Researcher: Which surface does the binder cover on this bacterial HTH hxlR-type domain-containing protein?

The target is: MKVTNDICPVVSFTEMLGGRWKLIIINTLRNRGVVRFGQLASSIPNISRKVLTDQLKSLEGDNLISRKQYQQIPPKVEYSLTTKADGLCSVFKTIEDWIKKS

The starting 94-residue minibinder is: QIIIIIIINIEIFIKANEKGTEKSSKVVTATKKTIISLVKKLLKGNGYSDKEIEYYTKFFSDYLDYLDEKLSYHGPDKGKDGIEKMIKDLLKLQ

Backbone model:
Amino acid sequence: MKVTNDICPVVSFTEMLGGRWKLIIINTLRNRGVVRFGQLASSIPNISRKVLTDQLKSLEGDNLISRKQYQQIPPKVEYSLTTKADGLCSVFKTIEDWIKKS
Amino acid sequence: QIIIIIIINIEIFIKANEKGTEKSSKVVTATKKTIISLVKKLLKGNGYSDKEIEYYTKFFSDYLDYLDEKLSYHGPDKGKDGIEKMIKDLLKLQ
């Protein structure tokens, strides 16, 4: 059977969003909106700054988060979800519903 | 001198950020709070108004937020100029 360029959606999801931290980071940004790095680090229990940085770079590379630096004094860097990541809102609602039923 | 204690805590902040572990990440967060508390104390001791204290406290808090991200995201070499500028600005306030 020929699927065009289709990879199993679970495989694609895991490759993009797998691991312990990526979904937690996205959910934190969904709940908090626009945040600074230190706020993320403080919001996510037991994450190190090195791990958080590595995860943020990966999510940015997949266009799931936006890193914005503002030319002001002092400079400001903010993190937020992209429109690509907005499609995960229903996924998170489904996860919440499934967990509540468990 | 309170300024010397602030500079010592800036060094702790930088070194903890560079280490990047779970434990050191808690030190970064705690040390930022300590630095800001000391900045408030410095400003009060130098006769600044409540409005000026609020302004400079926010300024240095935002600067530390920026340095936190810069040092973590780009590494210690990229944050060096920001650290030096922050210390210069601090010295002007005493």

Modeller: It covers helices bearing target F37, R49 and K57, strands bearing R67, V77 and Y79, and loops bearing R36, S48, P74 and P75. The structures and binding effects, however plausible, are computed rather than measured.

Researcher: Rate Y to Q at position 63, in the binder's third helix, for affinity.

Modeller: Strongly negative, by prediction. Y63 rests against target P74, whereas the variant cannot be placed reliably. Polar glutamine is probably a poor substitute for an aromatic ring against proline.

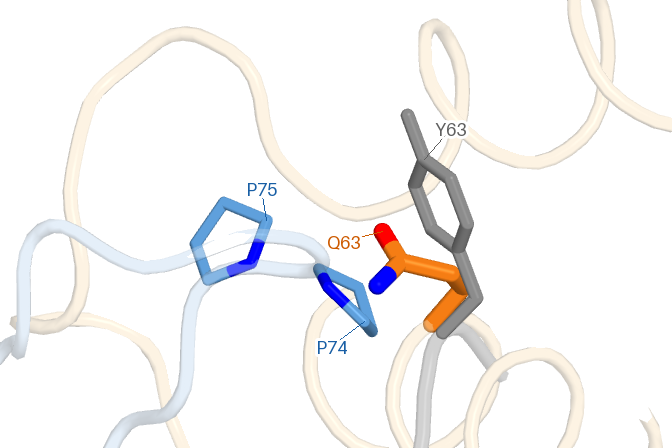
Y to Q at position 63, overlaid on the earlier pose near target P74 and P75, with the old side chain gray, the new orange and target residues blue. Here and below, any dashes link polar atoms that lie close in one sampled model; some don't hold up in repeat predictions, and the text doesn't count them.

Researcher: In what direction would S to P at position 72 move binding?

Modeller: Sharply downward, as modelled. S72 touches target F37, and no dependable pose emerges with proline. Lacking a backbone NH, proline may disrupt the third helix.

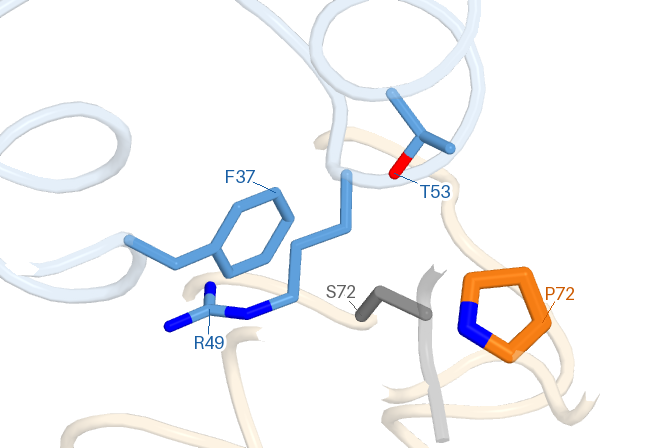
S to P at position 72, overlaid on the earlier pose near target F37, R49 and T53.

Researcher: Is Y to W at position 63 affinity-enhancing or affinity-reducing?

Modeller: Expected to be enhancing, and this becomes the running best. Tyrosine lies against target P74, while tryptophan reaches both P74 and P75. Its broader ring system plausibly covers more of their nonpolar surface.

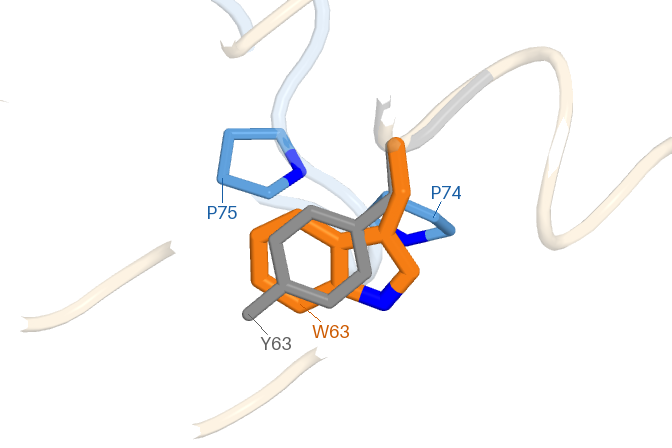
Y to W at position 63, with target P74 and P75.

Researcher: Assume N to L at position 17 and K to R at position 19. Does binding drop?

Modeller: No, it's predicted to stay about level, so neither is kept. Before and after, these first-helix positions contribute little contact: 17 grazes target R49 and 19 has no lasting partner. Binder S25 and F59 lose some packing without evident cost.

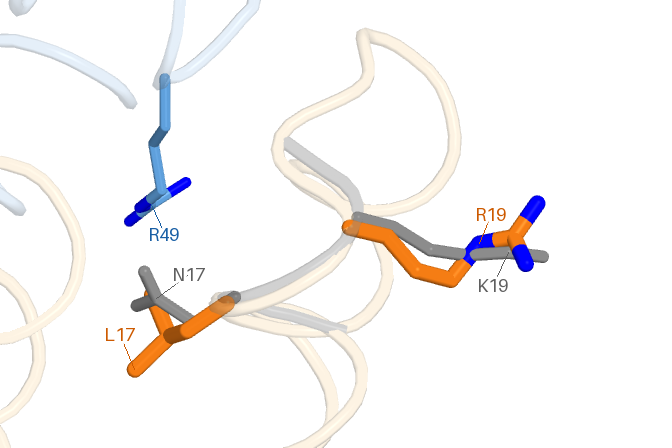
N to L at position 17 and K to R at position 19, with target R49.

Researcher: Which way does affinity move with G to L at position 20?

Modeller: Far downward, in the prediction. This loop glycine hydrogen-bonds through its backbone to target S48 and K50. Leucine holds neither, and binder E22 leaves target N46 while binder S25 rearranges its contacts. The close approach may require glycine's smallness or backbone freedom.

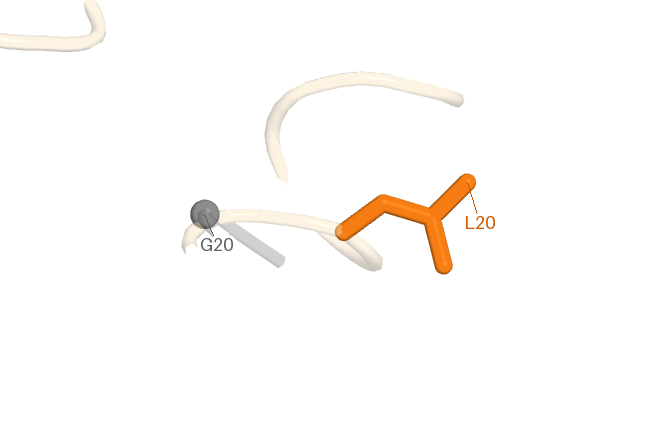
G to L at position 20, with the old binder overlaid on the new pose.

Researcher: How do you rate W to Y at position 63 with H to N at position 74?

Modeller: Very negative for predicted affinity. Binder W63 covers target P74 and P75, and binder H74 hydrogen-bonds to target R67; the variant has no trustworthy pose. Giving up tryptophan probably contributes, but the asparagine's share is unclear.

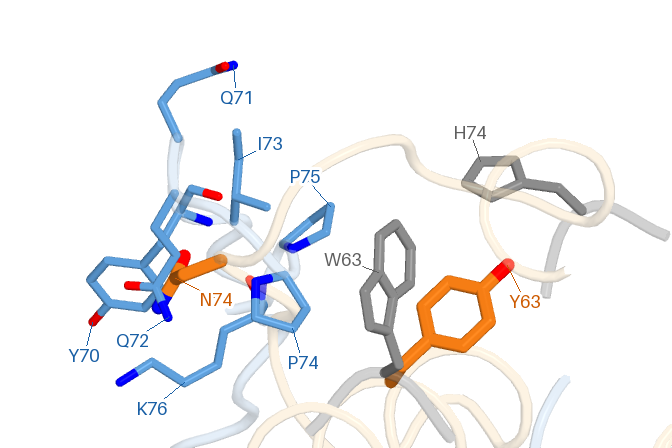
W to Y at position 63 and H to N at position 74, overlaid on the earlier pose near target I73, P74 and P75.

Researcher: Where would V to E at position 28 with F to I at position 59 take binding?

Modeller: Steeply downward, as computed. Second-helix V28 packs against target R49, and third-helix F59 against target I73 and P74. The variant's placement is uncertain, so contacts cannot tell us which edit hurts.

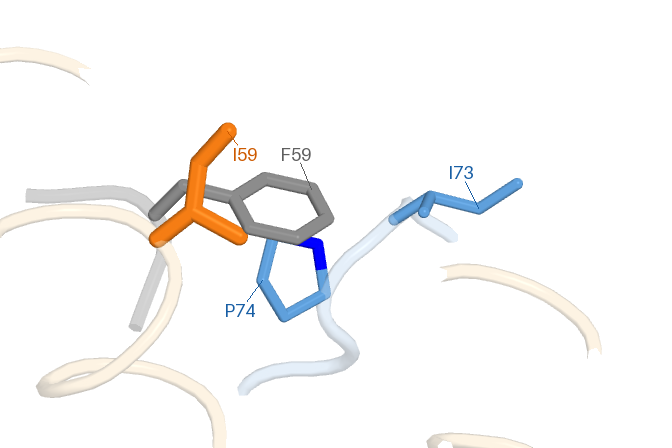
F to I at position 59, with target I73 and P74.

Researcher: Should S to D at position 25 enhance or reduce affinity?

Modeller: It's expected to reduce it. Second-helix S25 makes two hydrogen bonds with target R49. Aspartate gains a salt bridge there but loses the bond from its own backbone, suggesting that geometry matters more here than added charge.

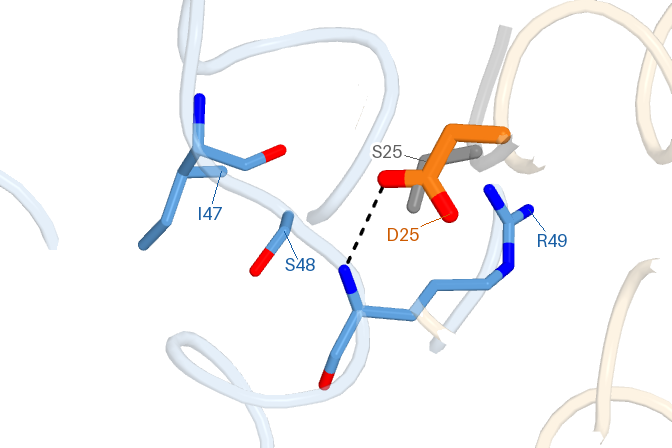
S to D at position 25, with target I47, S48 and R49.

Researcher: With D to E at position 65 and Y to M at position 73, does binding drop?

Modeller: No, it's predicted to rise, and both join W63 in the running best. Either acid at 65 lies against target R36. Methionine gives up tyrosine's contacts with target E60 and R67, keeps T53 and K57, and adds F37 and L56. Elsewhere, binder H74 loses its bond to target R67, and binder K32 nears the like-charged target R49. Flexible, nonpolar methionine may fit the hydrophobic patch better, but neither edit can be credited separately.

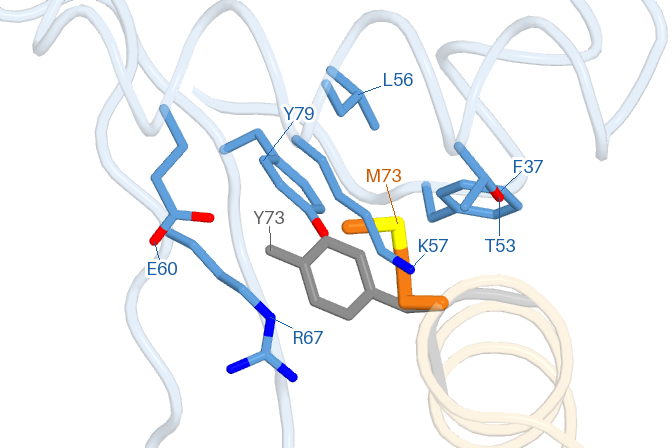
Y to M at position 73, with target F37, T53, L56 and K57.

Researcher: Which direction does affinity take with D to Y at position 62?

Modeller: Downward, by prediction. Third-helix D62 forms a salt bridge with target R36. Tyrosine still touches target P74 and makes packing and a backbone hydrogen bond with R36, but these apparently cannot replace the charge pairing.

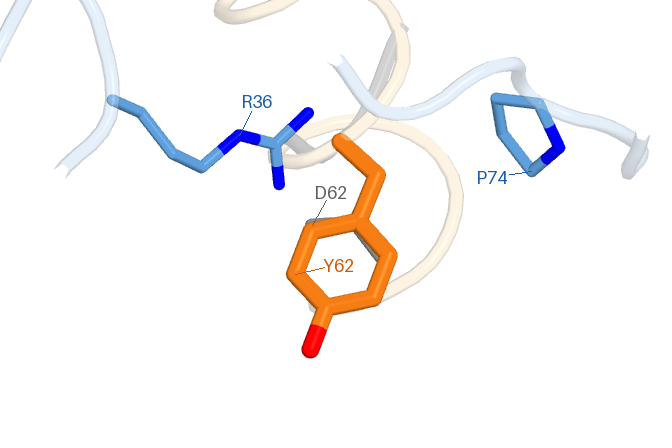
D to Y at position 62, with target R36 and P74.

Researcher: Rate N to D at position 17 with G to A at position 20.

Modeller: Strongly negative, as modelled. Position 17 loses its faint touch on target R49, and position 20 its backbone bonds to target S48, R49 and K50. Even a methyl group may be too much for this loop, though the aspartate could contribute.

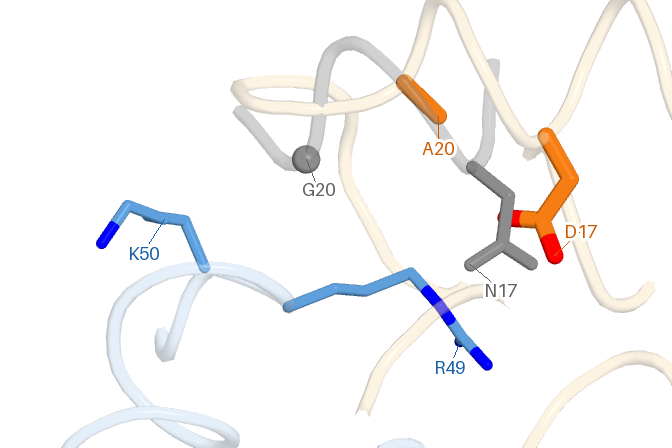
N to D at position 17 and G to A at position 20, with target R49 and K50.

Researcher: In what direction, if any, would E to D at position 69 move binding?

Modeller: Predicted binding stays about put, so E69 remains. Both acids pack against target F37, V77 and Y79, pair with R67 and hydrogen-bond to Y79. The shorter one seems to reach adequately, although binder D68 slips off target F37.

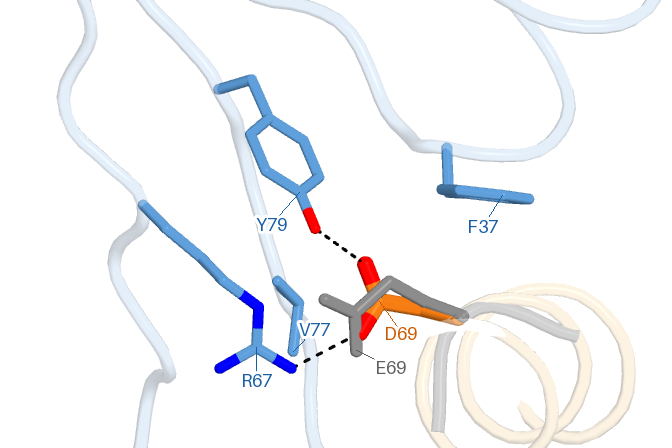
E to D at position 69, with target F37, R67, V77 and Y79.

Researcher: Is K to I at position 26 with D to L at position 68 enhancing or reducing?

Modeller: Expected to reduce affinity greatly. K26 only brushes target N46, while D68 touches target F37 and pairs with R49. Losing that salt bridge is a plausible cause, but the variant gives no reliable pose to check.

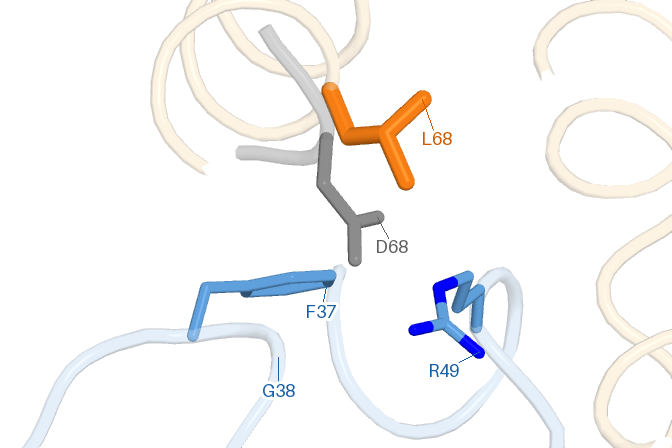
D to L at position 68, overlaid on the earlier pose near target F37, G38 and R49.

Researcher: Assume F to H at position 59 and D to E at position 68. Does binding fall?

Modeller: Yes, it's predicted to fall. Glutamate preserves the contacts with target F37 and R49, while histidine keeps target P74 but loses I73. A smaller, more polar ring may suit that loop less, though either edit could be responsible.

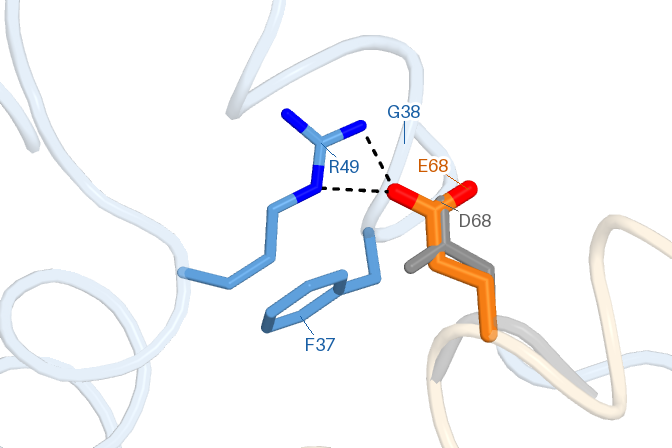
D to E at position 68, with target F37, G38 and R49.

Researcher: Which way does affinity go with D to K at position 62 and Y to H at position 66?

Modeller: Far downward, as computed. D62 pairs with target R36, and Y66 lies against target P75 and V77. Neither replacement holds a contact, and the binder sits differently. Charge repulsion and lost packing could both contribute.

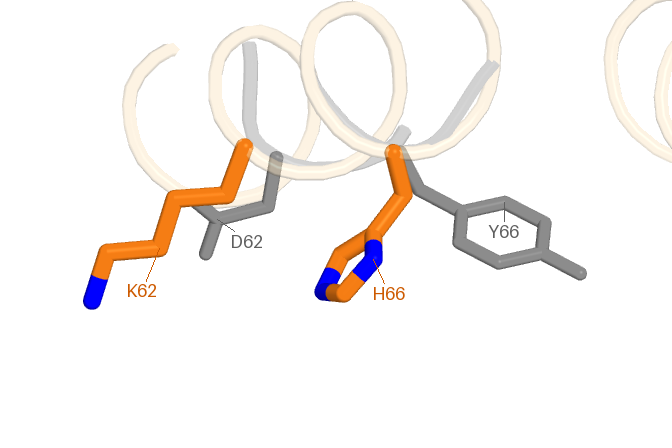
D to K at position 62 and Y to H at position 66, with the old binder overlaid on the new pose.

Researcher: Rate F to Y at position 59 with E to V at position 65.

Modeller: Negative for predicted affinity. Tyrosine keeps target P74 but loses I73. Valine still touches target R36, but binder D62 loses its salt bridge there. Either loss might explain the decline.

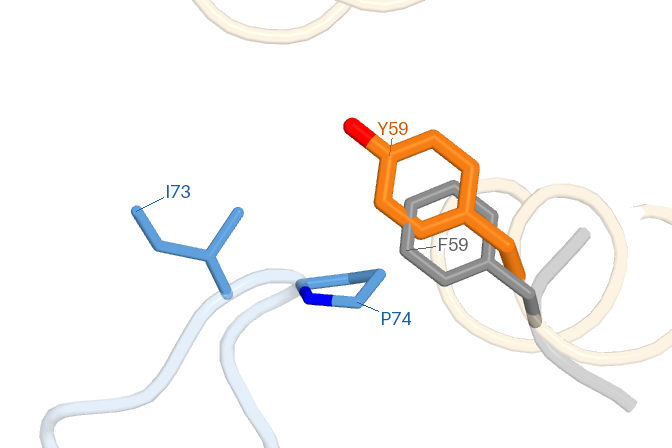
F to Y at position 59, with target I73 and P74.

Researcher: How would K to R at position 26 with V to T at position 28 move binding?

Modeller: Sharply downward, in the prediction. Position 26 loses its slight touch on target N46, while threonine still meets target R49. Despite new contacts elsewhere, binder G20 loses its bonds to target S48 and K50, and binder E22 leaves N46. These conservative-looking edits may displace the neighbouring loop.

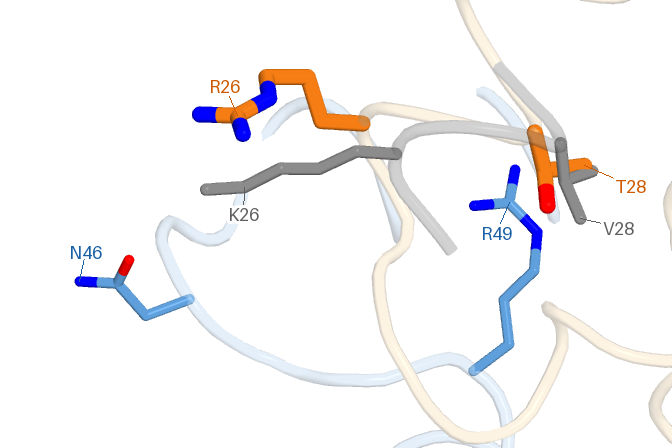
K to R at position 26 and V to T at position 28, with target N46 and R49.

Researcher: Would T to D at position 29 enhance or reduce affinity?

Modeller: It's expected to do neither, and is not kept. Second-helix T29 skims target S42 and R49; aspartate forms a salt bridge with R49. That arginine already pairs with binder D68, so another acid may add little.

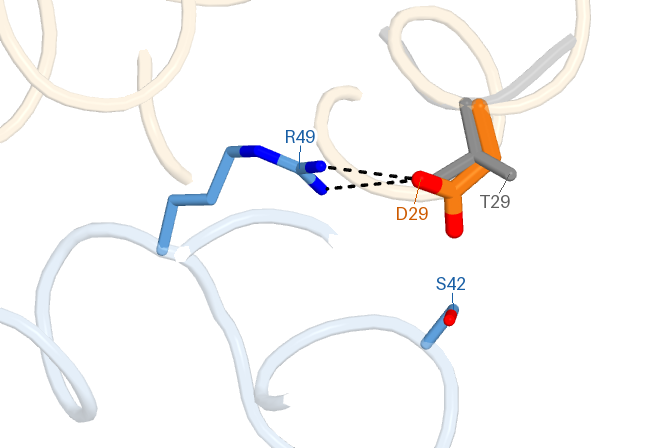
T to D at position 29, with target S42 and R49.

Researcher: Given G to T at position 20 and E to D at position 22, does binding drop?

Modeller: Yes, it's predicted to drop greatly. Position 20 loses its backbone bonds, position 22 trades packing against target N46 for a graze of K50, and binder S25 lets go of target R49. This again suggests a need for glycine, without isolating it.

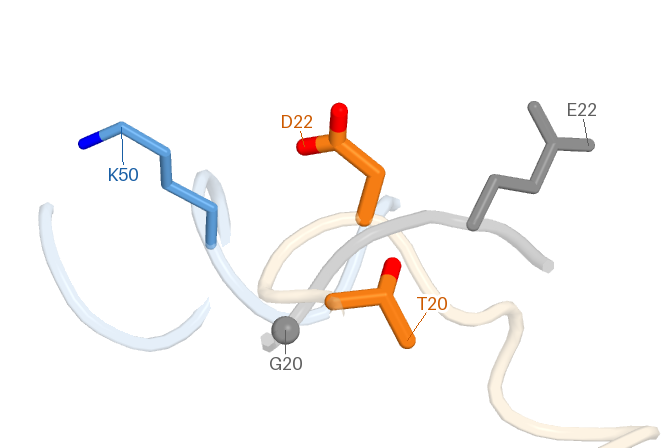
G to T at position 20 and E to D at position 22 near target K50, with the old binder overlaid on the new pose.

Researcher: Which design is best overall?

Modeller: The one carrying Y to W at position 63, D to E at position 65 and Y to M at position 73. Its predicted binding is far better than the start's, with a confidently modelled interface.

Its sequence is: QIIIIIIINIEIFIKANEKGTEKSSKVVTATKKTIISLVKKLLKGNGYSDKEIEYYTKFFSDWLEYLDEKLSMHGPDKGKDGIEKMIKDLLKLQ

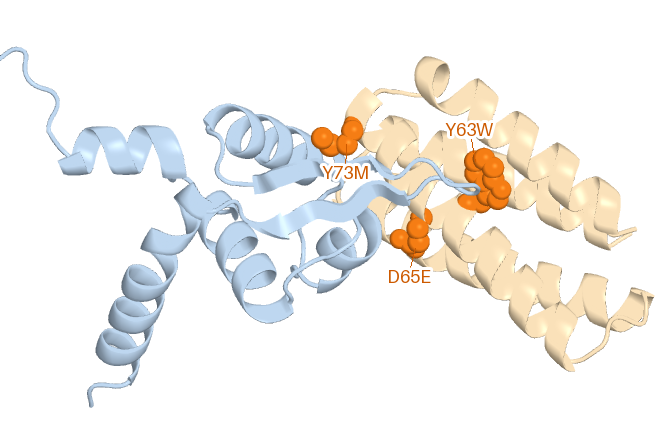
The final complex, with the target pale blue, the binder pale orange and side chains differing from the start as orange spheres.

Researcher: What does this target want from a binder?

Modeller: The predictions favor nonpolar packing from the third helix: binder F59, W63 and Y66 around the target's proline loop, and M73, adopted together with E65, against target F37 and L56. They favor acids at binder positions 62, 68 and 69, facing target R36, R49 and R67 respectively. Along target S48 to K50, they favor glycine at binder position 20, serine at 25 and probably valine at 28. They argue against a side chain at 20, glutamine at 63, proline at 72 and removing those acids, and show no benefit from extra acids around target R49.